Mutating a minibinder against a DUF4258 protein

The target was a DUF4258 domain-containing protein from Coriobacteriia.

Target sequence: MEKVIVLDRVTERHPDVSKQDAADAWNNCITCMPAYKGDPDRYLAIGADSKGRLIELVVVRKEGGLWLVIHGQTPPQESIKRLLGFGRRKK

Starting minibinder: SEEDEERRIIRRAQRILRPVRRRLRREIREELREAGKNLSPKQRRELERRIMGYYMKIIEKIMEKLLDALEKQ

Co-folded model of the target and the binder:
């Protein structure tokens, strides 16, 4: 069962990212990696919402097939894009 | 604007990948359920993490190539 729950603090801290926006971005995740060496169930990610915005996310895998989104912001921070290897060089 | 065009291309790429992503996730979930019957809970979580890792790397590569192709149109 793949349920996505988004914490209230996501929208409180970043009002331009609704809970639906964050959930959409996770369901359409483009790239992710483990966020912490000691917590293999926590992921740093970039996904796209229904408006085509790139959303930076932190998501936690919980029991019962649940994904918990604990952070979401747009645009993604440049340092986070570099860490994930996301982005293209202009030529 | 360049930002508007980028969002349009991303939305188009999303629409193309959505059914593929949905079907692939369903099939992976079904196979993991079957394979996991013979695994401990710890082994099942490790397998799930590994499969998710491969899945995400494949999606990332496809999305990168798809975005490049759509930008050339």
């Amino acid at each position: 069962m793949e349920k996505v729950i988004v914490l209230d603090r996501v929208t409180e801290r970043h009002p331009d990212v609704s809970k639906q926006d964050a959930a959409d971005a996770w369901n359409n995740c483009i790239t992710c990696m483990p966020a912490y060496k000691g917590d293999p169930d926590r992921y740093l990610a970039i996904g796209a919402d229904s408006k085509g915005r790139l959303i930076e996310l932190v998501v936690v895998r919980k029991e019962g097939g649940l994904w918990l989104v604990i952070h979401g912001q747009t645009p993604p921070q440049e340092s986070i894009k570099r860490l994930l290897g996301f982005g293209r060089r202009k030529k | 604007s360049e930002e508007d065009e980028e969002r349009r291309i991303i939305r188009r790429a999303q629409r193309i990948l959505r059914p593929v992503r949905r079907r692939l996730r369903r099939e992976i979930r079904e196979e993991l359920r079957e394979a996991g019957k013979n695994l401990s809970p710890k082994q099942r979580r490790e397998l799930e993490r590994r499969i998710m890792g491969y899945y995400m790397k494949i999606i990332e590569k496809i999305m990168e190539k798809l975005l490049d192709a759509l930008e050339k149109q």

All structures here were modeled, and every effect on binding is an estimate that no experiment has tested.

The first step applied p.Arg7Met/p.Met56Ile/p.Glu71Tyr to the starting binder, the initial parent. Arg7 had rested on target Gly52 and Arg53, Met56 had covered target Cys29 through Cys32, and Glu71 had formed a salt bridge with target Arg88. Predicted binding was greatly reduced. The variant could not be placed reliably, leaving the responsible mutation unclear, and the parent was kept.

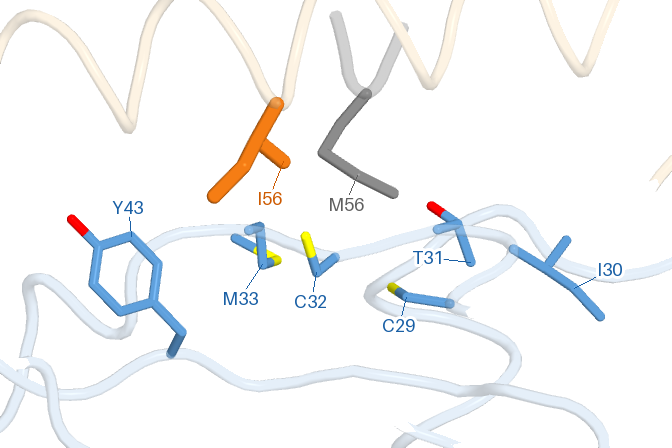
Binder p.Met56Ile beside target Cys29 through Met33 and Tyr43, with the old side chain gray, the new one orange and target residues blue. Throughout, dashed lines are the polar contacts of just the one model drawn; some don't hold up in repeat predictions, and the text doesn't count them.

Step two, p.Arg49Phe, replaced a second-helix arginine that lay against target Pro40 and paired with target Asp41. It came out far behind in the prediction and was dropped. No dependable binding position emerged. Phenylalanine can pack against proline but cannot form a salt bridge, so the lost charge probably mattered.

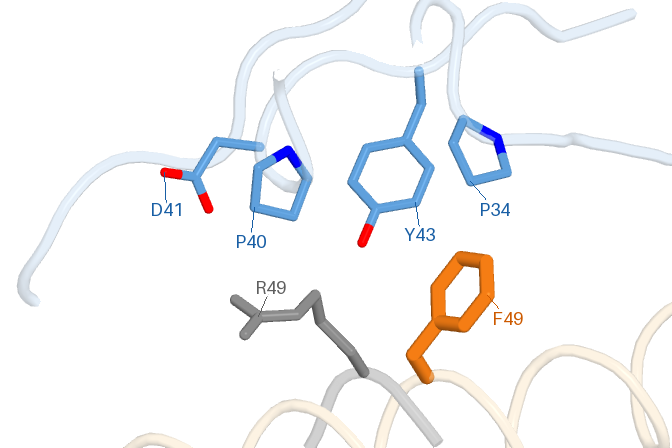
Binder p.Arg49Phe with target Pro34, Pro40, Asp41 and Tyr43.

Step three combined p.Glu2Gln/p.Arg11Tyr/p.Glu71Gln. The binder's Glu2 had no lasting partner, Arg11 lay along target Ser50 through Gly52 and hydrogen-bonded to the Lys51 backbone, and Glu71 paired with target Arg88. Predicted binding fell sharply, so the parent stayed. The variant's placement was uncertain, perhaps because a backbone bond and a charge pair were disturbed together.

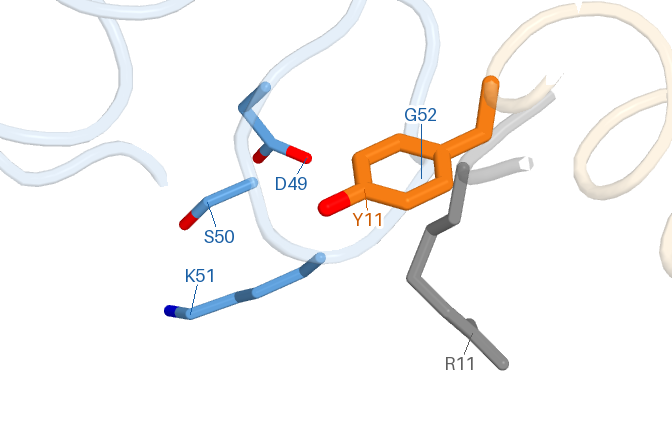
Binder p.Arg11Tyr beside target Asp49 through Gly52.

In step four, p.Met52Gln changed a second-helix methionine nestled against target Trp26, Tyr43 and Trp67. Predicted binding was reduced, and methionine was retained. Glutamine made no persistent contact. Although similar in length, it carries a polar amide that likely suited this aromatic patch less well than methionine's flexible, nonpolar side chain.

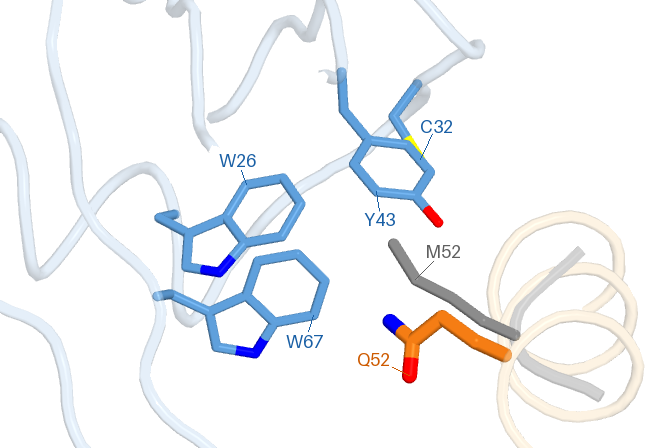
Binder p.Met52Gln among target Trp26, Cys32, Tyr43 and Trp67.

Step five made p.Arg7Glu/p.Arg21Tyr/p.Glu71Asp. Arg21, on the first helix, had touched target Asn28 and hydrogen-bonded to the target Cys29 backbone, while Arg7 met target Gly52 and Arg53, and Glu71 met target Arg88. The variant finished far behind the parent in the prediction and was discarded. Its modeled complex was unreliable. Losing the backbone bond was one possible cause, though the mutations could not be separated.

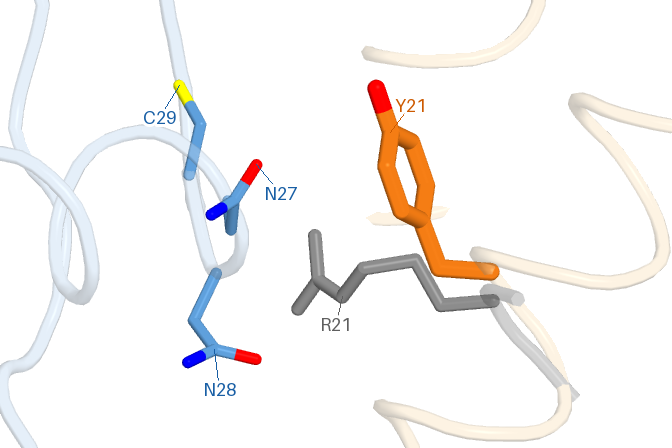
Binder p.Arg21Tyr, overlaid on the parent's pose, near target Asn27, Asn28 and Cys29.

Step six introduced p.Glu6Gln/p.Arg21Trp/p.Arg25Met along the first helix. Glu6 only grazed target Arg88, whereas Arg21 and Arg25 bonded to the target backbone at Cys29 and Asn27, respectively. A large reduction in predicted binding left the parent in place. No clear binding arrangement was found. Arginine readily donates hydrogen bonds to backbone carbonyls, a role that methionine cannot fill and rigid tryptophan may have filled poorly.

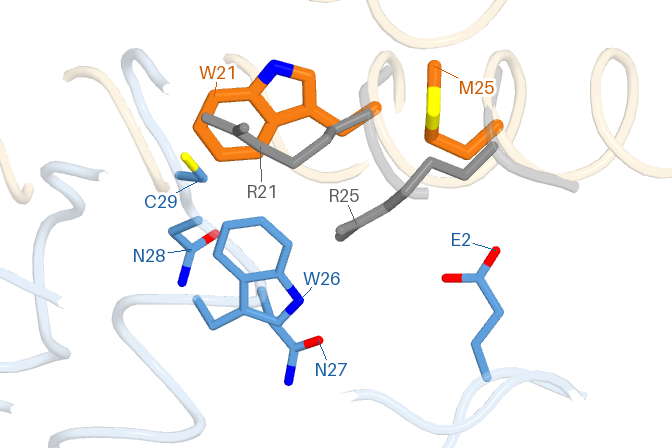
Binder p.Arg21Trp/p.Arg25Met, overlaid on the parent's pose, with target Glu2 and Trp26 through Cys29.

Step seven was p.Ile10Phe/p.Glu48Gln/p.Arg49Ile. Ile10 had sat against target Gly52 and Leu54, while Glu48 and Arg49 formed salt bridges with target Arg61 and Asp41. Predicted binding was much reduced, and none of the mutations was kept. The binder's position was unresolved. Removing Arg49 may have been enough, as step two suggested, but neutralizing Glu48 or enlarging Ile10 could have contributed.

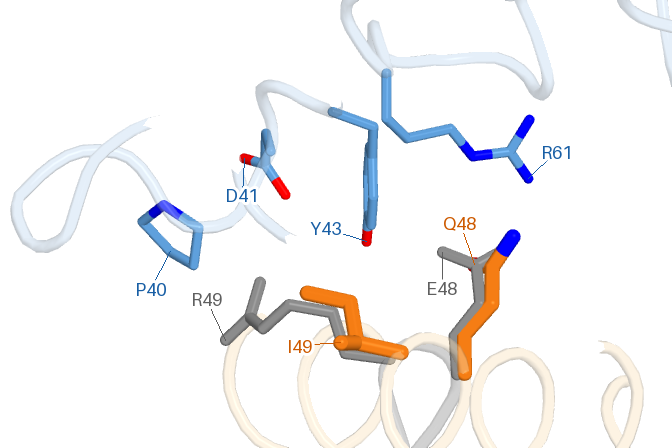
Binder p.Glu48Gln/p.Arg49Ile, overlaid on the parent's pose, with target Pro40, Asp41, Tyr43 and Arg61.

Step eight brought p.Arg7His/p.Arg21Gln/p.Glu60Gln. Glu60 had hydrogen-bonded to target Thr31, Arg7 had leaned on target Gly52 and Arg53, and Arg21 had reached target Asn28 and Cys29. This combination came out far behind in the prediction and was set aside. It yielded no trustworthy contacts, although the recurring loss of Arg21 made that position a suspect.

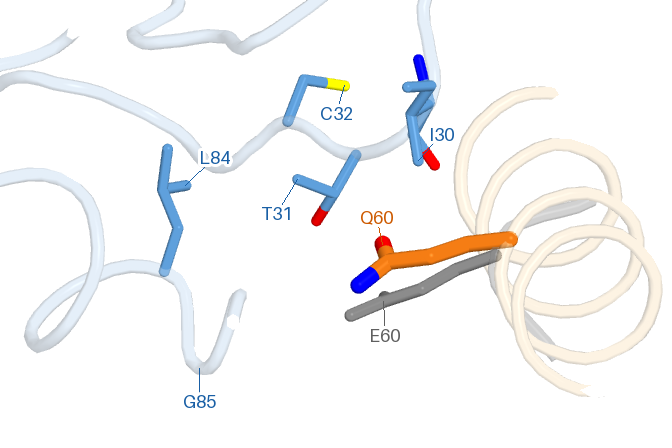
Binder p.Glu60Gln, overlaid on the parent's pose, near target Ile30 through Cys32, Leu84 and Gly85.

Step nine tested p.Gln14Trp/p.Arg49Trp/p.Met56Glu. Gln14 had bonded to the target backbone at Ala48 and Asp49, Arg49 had paired with target Asp41, and Met56 had covered target Cys29 through Cys32. Predicted binding dropped steeply, and the parent remained. No convincing complex resulted. Bulky rings in place of polar partners, or a charge against a largely nonpolar stretch, could each have been costly.

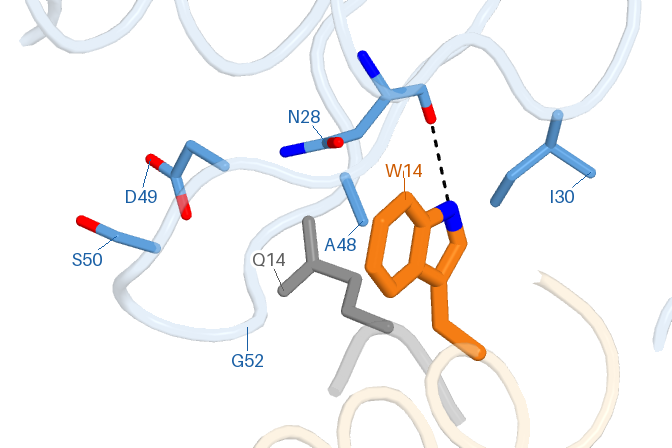
Binder p.Gln14Trp with target Asn28, Ile30, Ala48 through Ser50 and Gly52.

Step ten, p.Arg21Asn, changed only the arginine that touched target Asn28 and bonded to the target Cys29 backbone. The prediction put it far behind, so arginine stayed. The binder had no well-defined placement. Asparagine can donate hydrogen bonds but was probably too short here, and the result suggested that losing Arg21 had also hurt the earlier combinations.

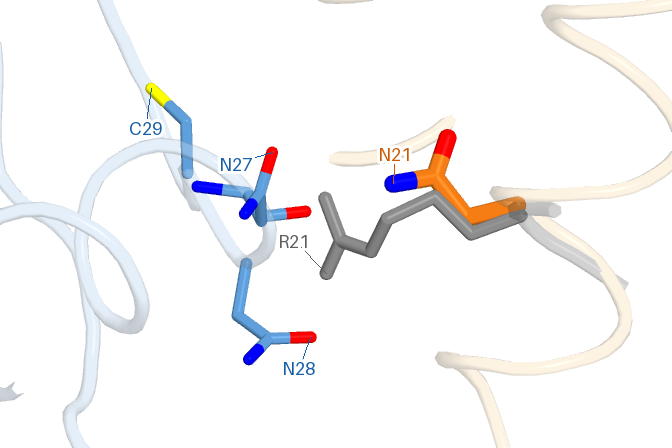
Binder p.Arg21Asn, overlaid on the parent's pose, beside target Asn27, Asn28 and Cys29.

In step eleven came p.Ile10Thr/p.Arg21Leu/p.Met52Tyr. Ile10 had contacted target Gly52 and Leu54, Arg21 had held the target Cys29 backbone, and Met52 had occupied the target's aromatic patch. Predicted binding was heavily reduced, and the variant was dropped. With no reliable structure, and with leucine unable to replace arginine's hydrogen bond, little could be inferred about tyrosine's fit in the patch.

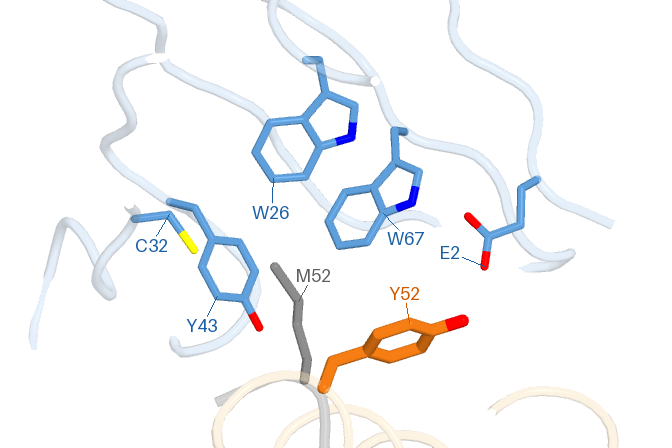
Binder p.Met52Tyr, overlaid on the parent's pose, among target Trp26, Cys32, Tyr43 and Trp67.

Step twelve made p.Arg11Asn, at the arginine lying along the target's Ser50 to Gly52 segment. It came out far behind in the prediction, leaving the parent as it was. The modeled placement was doubtful. The shorter side chain likely could neither cover that segment nor reach the target Lys51 backbone.

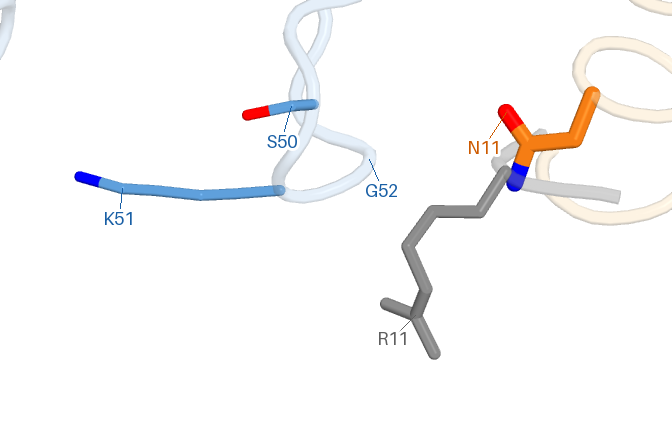
Binder p.Arg11Asn beside target Ser50, Lys51 and Gly52.

Step thirteen combined p.Arg7Asp/p.Arg25Tyr/p.Glu60Ser. Arg7 had touched target Gly52 and Arg53, Arg25 the target Asn27 backbone, and Glu60 target Thr31. Predicted binding was again greatly reduced, and the parent was retained. New contacts could not be read with confidence. Lost hydrogen bonds were a plausible cause, but no single mutation could be blamed.

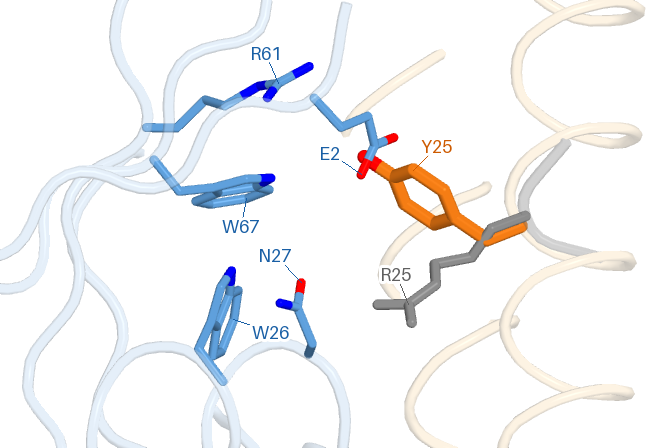
Binder p.Arg25Tyr, overlaid on the parent's pose, with target Glu2, Trp26, Asn27, Arg61 and Trp67.

Step fourteen, p.Arg18Gln, altered a first-helix residue with no consistent target contact. Predicted binding was improved, and this variant became the parent. Gln18 hydrogen-bonded to target Asn28. Its amide, able to both donate and accept hydrogen bonds, apparently added a useful link beside Arg21 at a previously idle position.

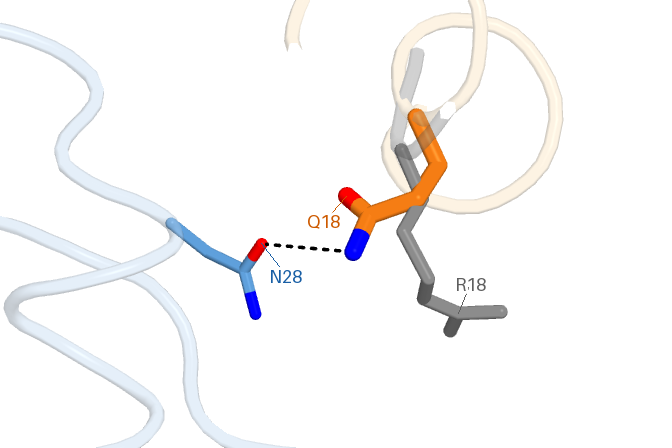
Binder p.Arg18Gln beside target Asn28.

Step fifteen added p.Arg7His/p.Met56Ile/p.Glu60Arg to the Gln18 parent. Arg7 had rested on target Gly52 and Arg53, Met56 on target Cys29 through Cys32, and Glu60 on target Thr31. The variant came out ahead in the prediction, and all three mutations were carried forward. His7 and Ile56 kept their predecessors' partners. Arg60 preserved the hydrogen bond to target Thr31, lay against target Gly85 and Phe86, and bonded to the target backbone at Leu84 and Gly85. Meanwhile, binder Gln14 lost a bond to the target Asn28 backbone. Arginine's reach offered a plausible explanation for the gain, though it was never tested alone. His7 and Ile56 had both appeared in discarded variants, a reminder that a poor combination does not rule out each of its members.

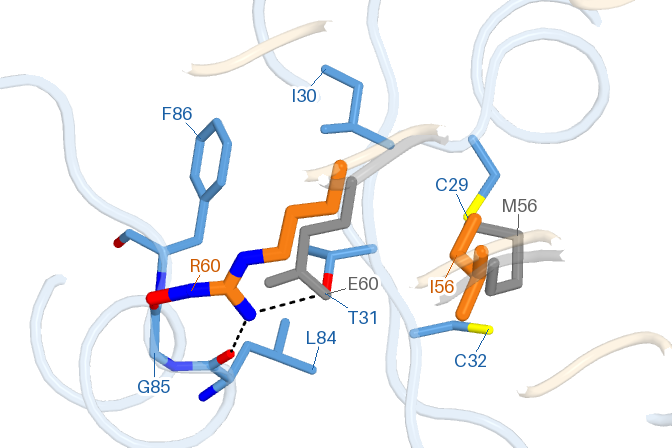
Binder p.Met56Ile/p.Glu60Arg with target Cys29 through Cys32 and Leu84 through Phe86.

Step sixteen, p.Glu71Asp, shortened the acidic residue near the binder's C-terminus that paired with target Arg88. Predicted binding was essentially unchanged, so the parent stayed. Asp71 instead touched target Lys91 and formed a salt bridge with it, apparently trading one charge pair for a comparable one.

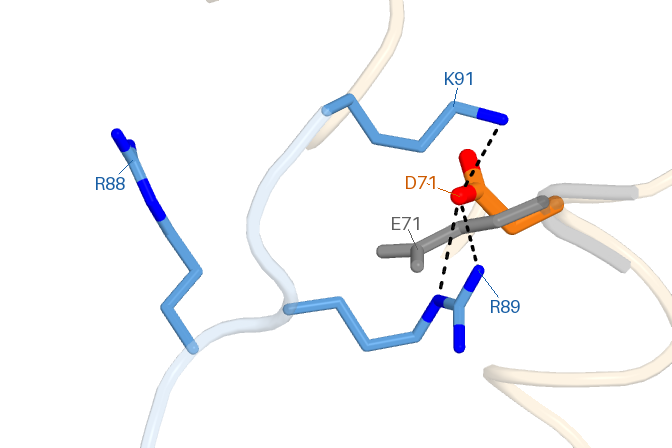
Binder p.Glu71Asp near target Arg88, Arg89 and Lys91.

The best design overall was that of step fifteen, carrying p.Arg7His/p.Arg18Gln/p.Met56Ile/p.Glu60Arg. Its predicted binding was improved over the start, and its interface was modeled with confidence.

Final sequence: SEEDEEHRIIRRAQRILQPVRRRLRREIREELREAGKNLSPKQRRELERRIMGYYIKIIRKIMEKLLDALEKQ

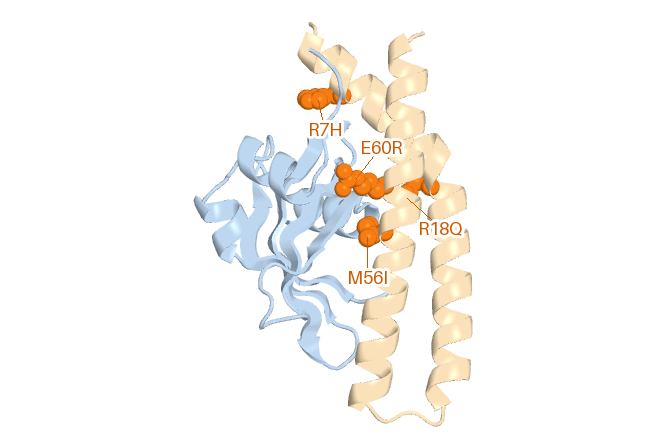
The final complex, with the target pale blue, the binder pale orange and side chains that differ from the start as orange spheres.

Against this target, the predictions favored long hydrogen-bond donors that reached exposed backbone. On the binder's first helix, the clearest cases were Arg11 at target Lys51 and Arg21 at target Cys29, supplemented by the Gln18 amide at target Asn28. Binder His7, Ile10, Gln14 and Arg25 also lined the interface, but none was tested alone.

On the second helix, the predictions favored positive Arg49 opposite target Asp41 and nonpolar Met52 against target Trp26, Tyr43 and Trp67. With less direct support, they favored a hydrophobic residue at binder position 56, over target Cys29 through Cys32, and arginine at 60, spanning target Thr31 and Leu84 through Phe86. Either acidic residue served at 71. The changes to avoid, by these predictions, were shortening Arg11 or Arg21, removing the charge at 49, and putting a polar amide at 52.